Scientist: The target is a Swt1 family HEPN domain-containing protein from Pseudomonadota: SLPETVKSANQASEGYKLFFVFENYLRDFVVETLSKNGTDTWWDKLPIDVQQEIDKHEENEGTKVWMAIGSRDKSALMTYPQILKVIDYCWKDYFQELVRDKALLQEARMVSHLRNTICHMTPISIEEMDRVKLVMRDWFRVVSP

The starting minibinder is: MTLDERYAELKKKREAFKKRHDAMYNAVHSLTEKKSHAEYKSLFEMFAAVDDEANEIAAEYRELAQ

This is the structural model for those sequences.
């Protein structure tokens, strides 16, 4: 019934909110970190396959036109897995001294599948939410800007 | 305390919780712009606490239903 559907959507919304905070945190962290050298843009430092994927994503969003992303920062088009791939690719030159523990990256990868679950409005279990909270807590504890 | 009284107390706790949940929901809408590390940490702490409280309330309902 409608009340059950609303309750399920509300629980999925809780998982979405937590991942939304973490994904946006990582996005802003990557862009800021890769922007510190003033000679090159953050974009120029990405692996080529990620650039191509984002350009393709941007083309698709432009054809929909109701999202105000097409004239904005391309960083908004990076997916969670792509953000992690960029951190790994740029680890030695940019992230090693800030993140310090590559285990944080592995922990973030281990919850990647939940992003797809959230996109399908499927509720995340208490145990899965606890795992996400632990990963985020580790990141905020270890990474000190 | 009777079972009816325990349910009434839990209902009041749930209603008070809805205010904190609405505050969290409104905070999500403010995430349209870039934020600092400290701002994201604060949002994480708020959202995690709200989720923990929701789980506690749900567990109390399940306990009373037994």
């Amino acid at each position: 019934s409608l009340p059950e559907t609303v309750k399920s959507a509300n629980q999925a919304s809780e998982g979405y909110k937590l991942f939304f905070v973490f994904e946006n945190y990582l996005r802003d962290f990557v862009v800021e970190t890769l922007s510190k050298n003033g000679t090159d843009t953050w974009w120029d430092k990405l692996p080529i396959d990620v650039q191509q994927e984002i350009d393709k994503h941007e083309e698709n969003e432009g054809t929909k036109v109701w999202m105000a992303i097409g004239s904005r920062d391309k960083s908004a088009l990076m997916t969670y897995p792509q953000i992690l791939k960029v951190i790994d690719y740029c680890w030695k030159d940019y992230f090693q001294e800030l993140v310090r523990d590559k285990a944080l990256l592995q922990e973030a990868r281990m919850v990647s599948h939940l992003r797809n679950t959230i996109c399908h409005m499927t509720p995340i279990s208490i145990e899965e939410m606890d795992r996400v909270k632990l990963v985020m807590r580790d990141w905020f504890r270890v990474v000190s800007p | 305390m009777t079972l009816d009284e325990r349910y009434a107390e839990l209902k009041k706790k749930r209603e008070a919780f809805k205010k904190r949940h609405d505050a969290m929901y409104n905070a999500v809408h403010s995430l349209t712009e870039k934020k600092s590390h400290a701002e994201y940490k604060s949002l994480f702490e708020m959202f995690a606490a709200v989720d923990d409280e929701a789980n506690e309330i749900a567990a109390e309902y399940r306990e009373l239903a037994q």

Colleague: Every structure and binding outcome discussed here is computed rather than measured.

Scientist: The first candidate is H21Q/T32S. Binder His21 hydrogen-bonds to target Glu14, while binder Thr32 has no stable contact. What happens?

Colleague: Predicted affinity is lower, so the starting design remains the current lead. The glutamine keeps the hydrogen bond, but binder Met24 leaves target Lys17, which may contribute.

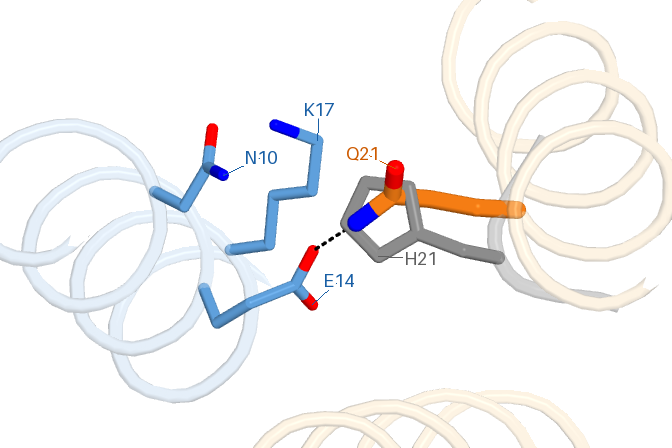
H21Q near target Asn10, Glu14 and Lys17, with the old side chain gray, the new orange and target residues blue. Here and below, any dashes link polar atoms that lie close in one sampled model; the text goes by what most predictions agree on, which may be fewer bonds.

Scientist: And L10A/K35H? Binder Leu10 lacks a steady partner, and the binder's loop residue Lys35 makes a backbone hydrogen bond to target Asp28.

Colleague: Predicted binding is greatly reduced. That bond survives, but binder His21, Met24 and Tyr25 lose contacts, suggesting the first helix shifts.

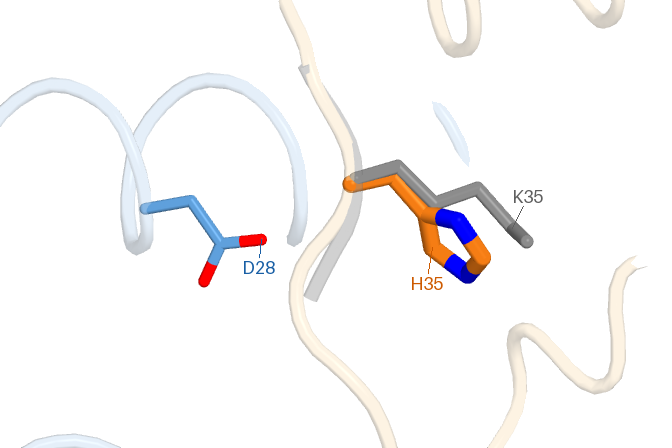
K35H beside target Asp28.

Scientist: What about E9A/F47N? Binder Glu9 has no lasting contact; Phe47, in the binder's second helix, rests against target Lys17, Leu18 and Val21.

Colleague: It comes out behind in the prediction. Asparagine keeps the first two contacts but misses target Val21, probably covering this largely nonpolar patch poorly.

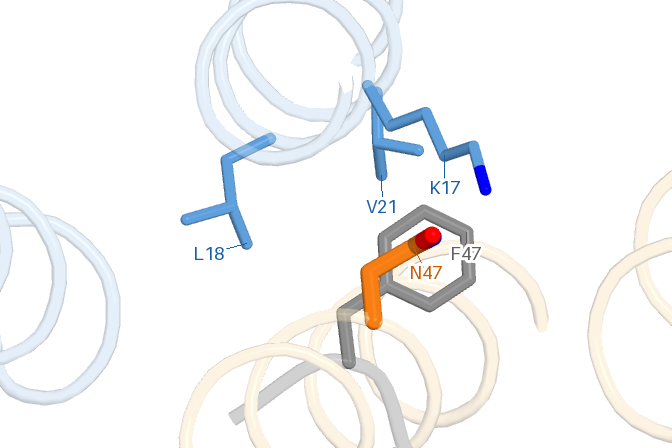
F47N with target Lys17, Leu18 and Val21.

Scientist: Next is K34Y/F44L. Binder Lys34 touches target Asp28, and binder Phe44 nestles among target Leu18, Lys133, Met136, Arg137 and Phe140.

Colleague: The calculation strongly disfavors it and finds no reliable binding arrangement. Leucine may underfill the ring's space, though either mutation could be responsible.

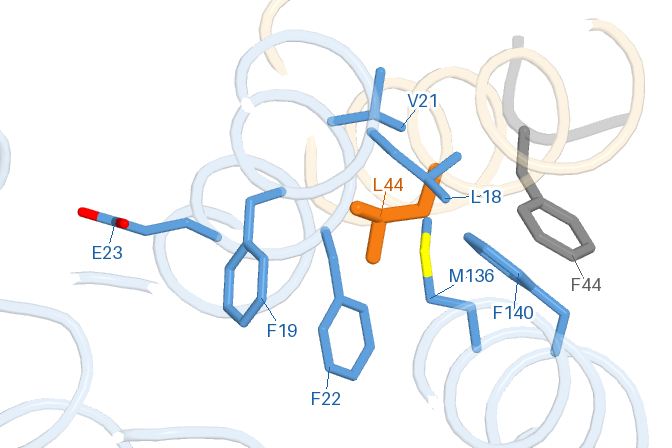
F44L overlaid on the current lead's pose, near target Leu18, Met136 and Phe140.

Scientist: How does K35H/Y40T fare? Like Lys35, binder Tyr40 hydrogen-bonds to target Asp28. It also bonds to target Asn24's backbone and lies against target Tyr25 and Phe140.

Colleague: Predicted affinity is much lower, and the binder's placement is uncertain. Threonine has a hydroxyl but presumably lacks tyrosine's reach.

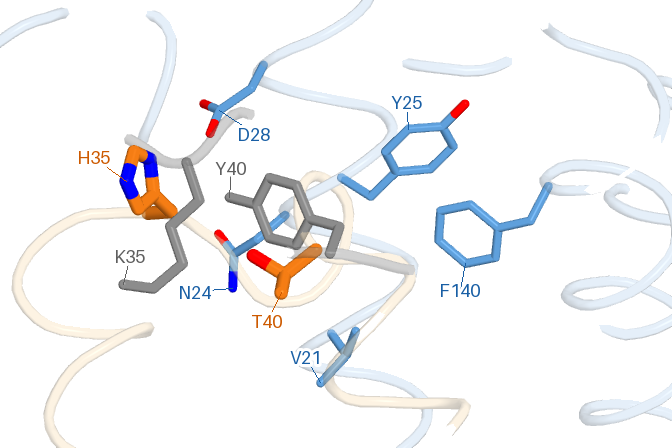
K35H/Y40T overlaid on the current lead's pose, near target Asn24, Tyr25, Asp28 and Phe140.

Scientist: K34M/Y40L makes two binder neighbors of target Asp28 nonpolar. What follows?

Colleague: This falls far behind in the prediction, without a trustworthy complex. Leucine cannot supply tyrosine's side-chain hydrogen bonds, so hydrophobicity alone may be insufficient.

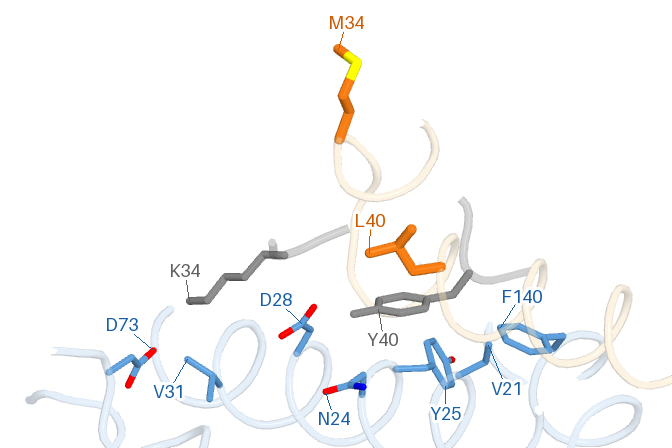
K34M/Y40L overlaid on the current lead's pose, near target Asn24, Tyr25 and Asp28.

Scientist: And K35R/D51E? Binder Lys35 bonds to target Asp28, while binder Asp51 packs against target Lys133 and forms a salt bridge with it.

Colleague: Predicted binding is sharply reduced. The bond and bridge persist, but binder Asp52 loses its own bridge to that lysine, and binder Asn55 leaves target Ile126. The longer glutamate may disturb its neighbors.

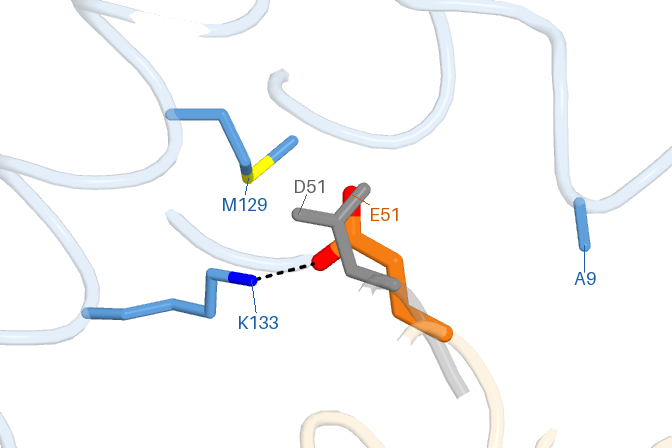
D51E with target Ala9, Met129 and Lys133.

Scientist: What of K35Q/F44L, changing that loop contact with target Asp28 and the ring beside target Met136?

Colleague: It is heavily disfavored by the calculation, with no dependable placement. F44L has now fared badly with different partners, casting suspicion on the leucine.

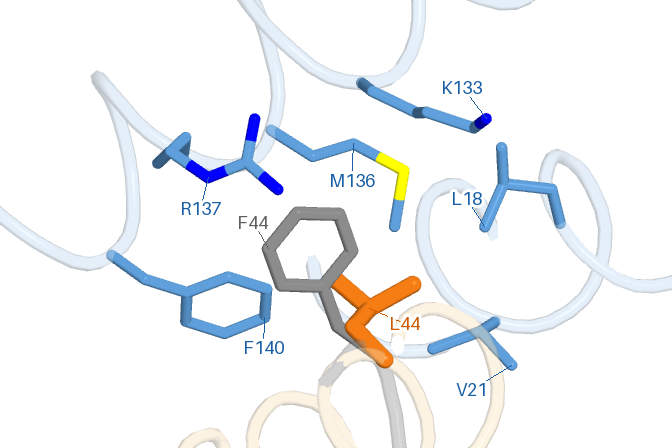
F44L overlaid on the current lead's pose, near target Leu18, Lys133, Met136 and Phe140.

Scientist: M24F/Y40A replaces binder Met24, which touches target Lys17, and the tyrosine bonded to target Asn24 and Asp28. The result?

Colleague: Much lower predicted affinity, and the docking is unresolved. Alanine removes both ring and hydroxyl, plausibly costing the binder an anchor.

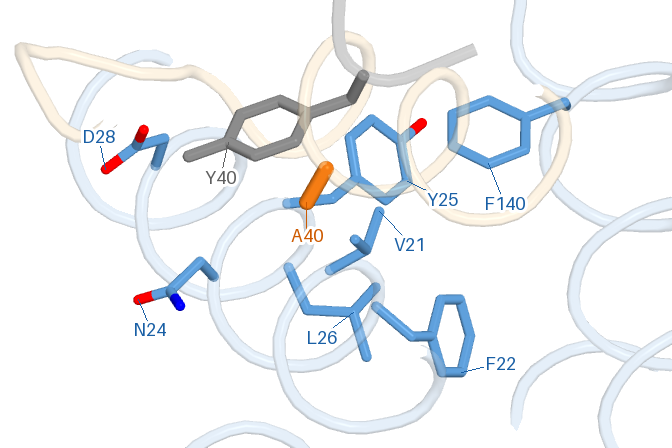
Y40A overlaid on the current lead's pose, near target Asn24, Tyr25, Asp28 and Phe140.

Scientist: Consider D52E/N55D. Binder Asp52 pairs with target Lys133 near the like-charged target Asp130, and binder Asn55 touches target Ile126.

Colleague: The prediction puts it far behind. Neither replacement holds a steady contact; extra negative charge near target Asp130 may be unwelcome.

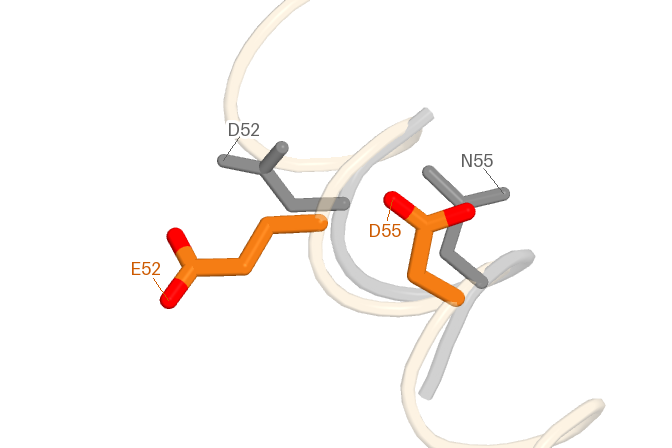
D52E/N55D, with the old binder overlaid on the new pose and no target residue near enough to draw.

Scientist: And K35L/L43F? Binder Lys35 has its backbone bond to target Asp28, and binder Leu43 meets target Val21.

Colleague: Predicted binding is greatly reduced. The new leucine only grazes target Asp28, while phenylalanine still reaches target Val21. The lost bond or the added bulk could be responsible.

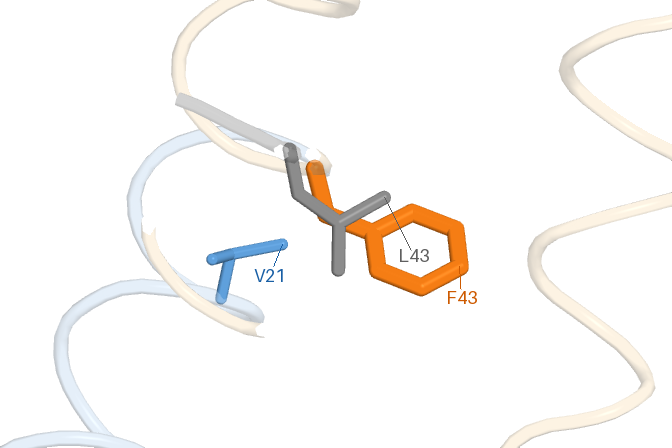
L43F beside target Val21.

Scientist: How about M24D/F44M, replacing the methionine against target Lys17 and the ring between target Leu18 and Arg137?

Colleague: The calculation strongly disfavors it. Aspartate finds no stable partner. The new methionine touches target Val21, Phe22, Met136 and Phe140 but misses Leu18, Lys133 and Arg137, suggesting a flexible chain substitutes poorly for the ring.

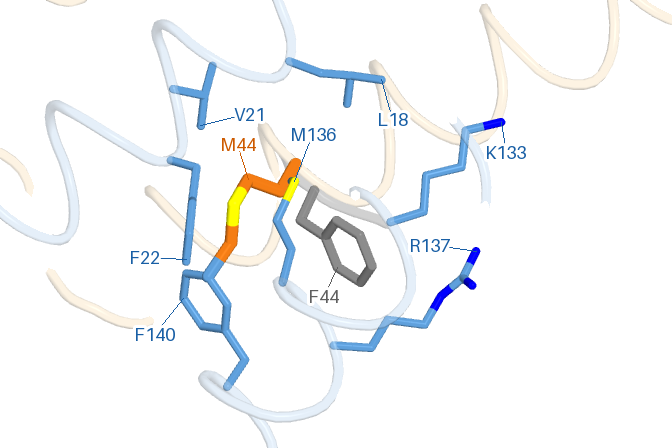
F44M among target Leu18, Val21, Phe22, Met136 and Phe140.

Scientist: F44L/F47R changes both binder rings that touch target Leu18. Where does it land?

Colleague: Far behind in the prediction, with no credible binding geometry. It probably sacrifices aromatic packing while putting charge against a nonpolar surface.

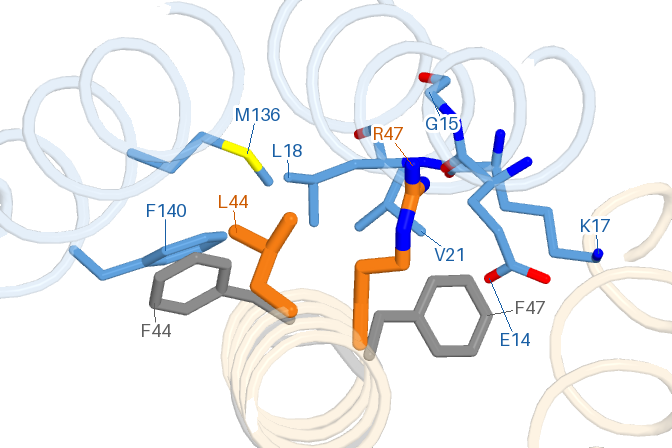
F44L/F47R overlaid on the current lead's pose, near target Lys17, Leu18, Val21 and Phe140.

Scientist: And K34Y/Y40H, where both original residues contact target Asp28?

Colleague: Predicted affinity is far lower, and no convincing complex emerges. Histidine is aromatic and polar, but may be too short to reproduce tyrosine's bonds.

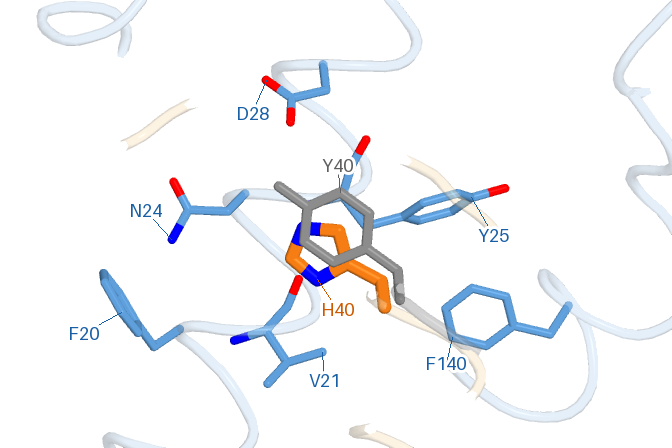
Y40H overlaid on the current lead's pose, near target Asn24, Tyr25 and Asp28.

Scientist: What about Y25E/A54G? Binder Tyr25 leans on target Lys17, and binder Ala54 has no regular contact.

Colleague: Predicted binding is improved, making this the current lead. Glutamate forms a salt bridge with target Lys17, despite the nearby negative target Glu14, while glycine stays out of contact. Binder Val28 also gains target Val21, and binder Lys34 gains target Glu32. The bridge is a plausible cause, but the mutations are not separated.

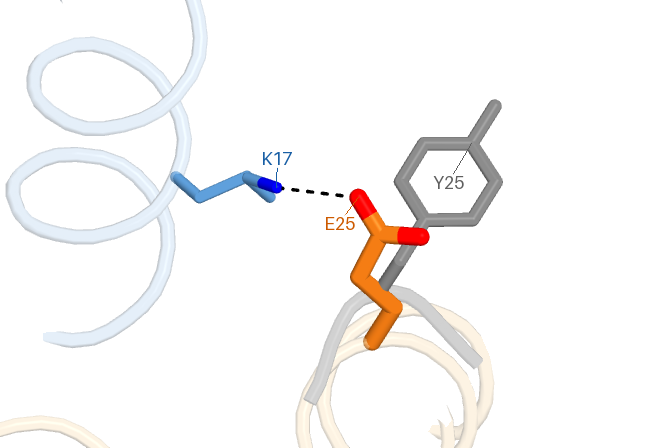
Y25E beside target Lys17.

Scientist: On that background comes H21Q/D51I. Binder His21 bonds to target Glu14; binder Asp51 pairs with target Lys133, near the target's acidic Glu14 and Asp130.

Colleague: Predicted binding is essentially unchanged, so the current lead stays. Glutamine loses contact, while isoleucine settles against target Glu14, Leu18 and Met129. New packing and less repulsion may offset the lost polar interactions.

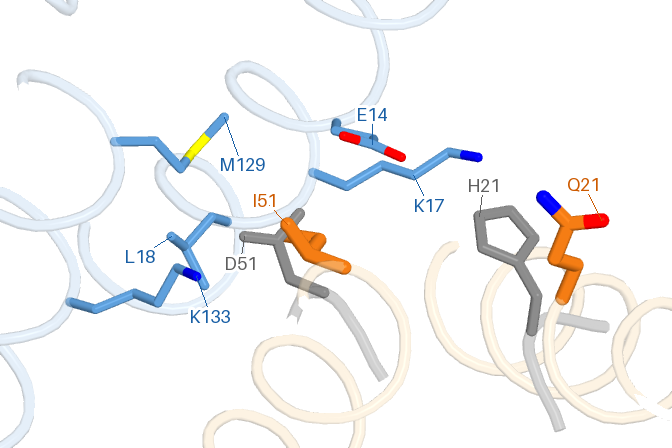
H21Q/D51I with target Glu14, Lys17, Leu18, Met129 and Lys133.

Scientist: And H37Y/F44W? Binder His37 hydrogen-bonds to target Tyr25 and touches target Phe140, Val143 and Pro145. Binder Phe44 occupies the pocket around target Met136.

Colleague: It comes out about level in the prediction and is not carried forward. Tyrosine bonds to target Phe140's backbone instead. Tryptophan retains the pocket contacts and adds target Val21, suggesting a larger aromatic fits.

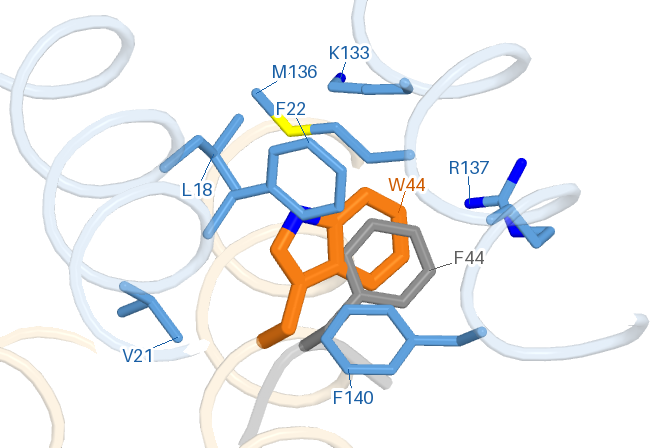
F44W among target Leu18, Val21, Lys133, Met136, Arg137 and Phe140.

Scientist: What does K41F/L43I do? Binder Lys41 lies against target Phe140, and binder Leu43 against target Val21.

Colleague: Predicted affinity is higher, and this becomes the current lead. Phenylalanine contacts target Phe140 and Arg141, whereas isoleucine only brushes target Val21. Binder His37 also gains a bond to target Phe140's backbone. A ring suits aromatic and arginine neighbors, which may explain the gain, although neither mutation appears alone.

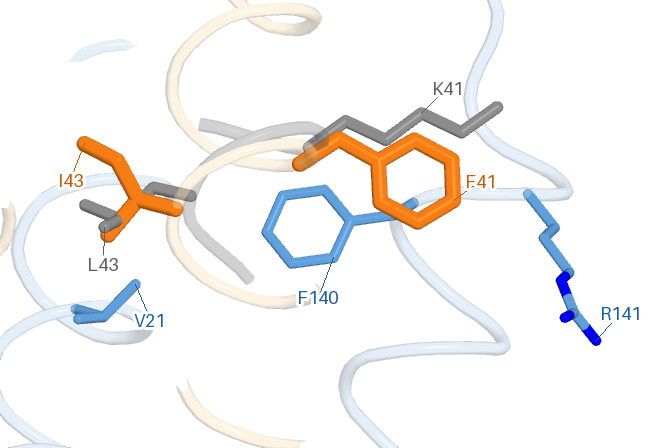
K41F/L43I with target Val21, Phe140 and Arg141.

Scientist: Which design is best overall?

Colleague: Y25E/K41F/L43I/A54G, which comes out far ahead of the start in the prediction: MTLDERYAELKKKREAFKKRHDAMENAVHSLTEKKSHAEYFSIFEMFAAVDDEGNEIAAEYRELAQ

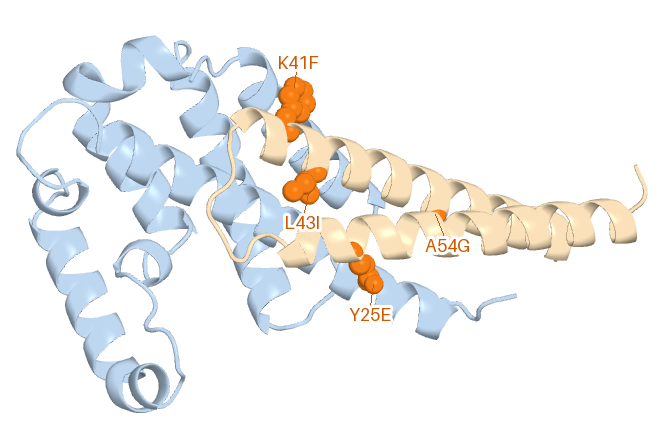
The final complex, with the target pale blue, the binder pale orange and mutated side chains as orange spheres.

Scientist: So what does this target want from a binder?

Colleague: Since the mutations come in pairs, preferences at single positions are inferences. The predictions favor an aromatic core on the binder's second helix: Tyr40 to hydrogen-bond with target Asn24 and Asp28, phenylalanine or tryptophan at 44 for the pocket around target Met136, and Phe47 over target Leu18. Binder Phe41 extends that core toward target Phe140 and Arg141, and position 37 accepts histidine or tyrosine.

Around the core, they favor acidic binder residues facing target lysines: Glu25 for Lys17, and Asp51 and Asp52 for Lys133, although isoleucine appears tolerable at 51. They disfavor candidates that shorten binder Tyr40, remove the rings at 44 or 47, or lengthen those aspartates to glutamate. Every candidate replacing binder Lys35 also falls far behind, so keeping it is the cautious choice.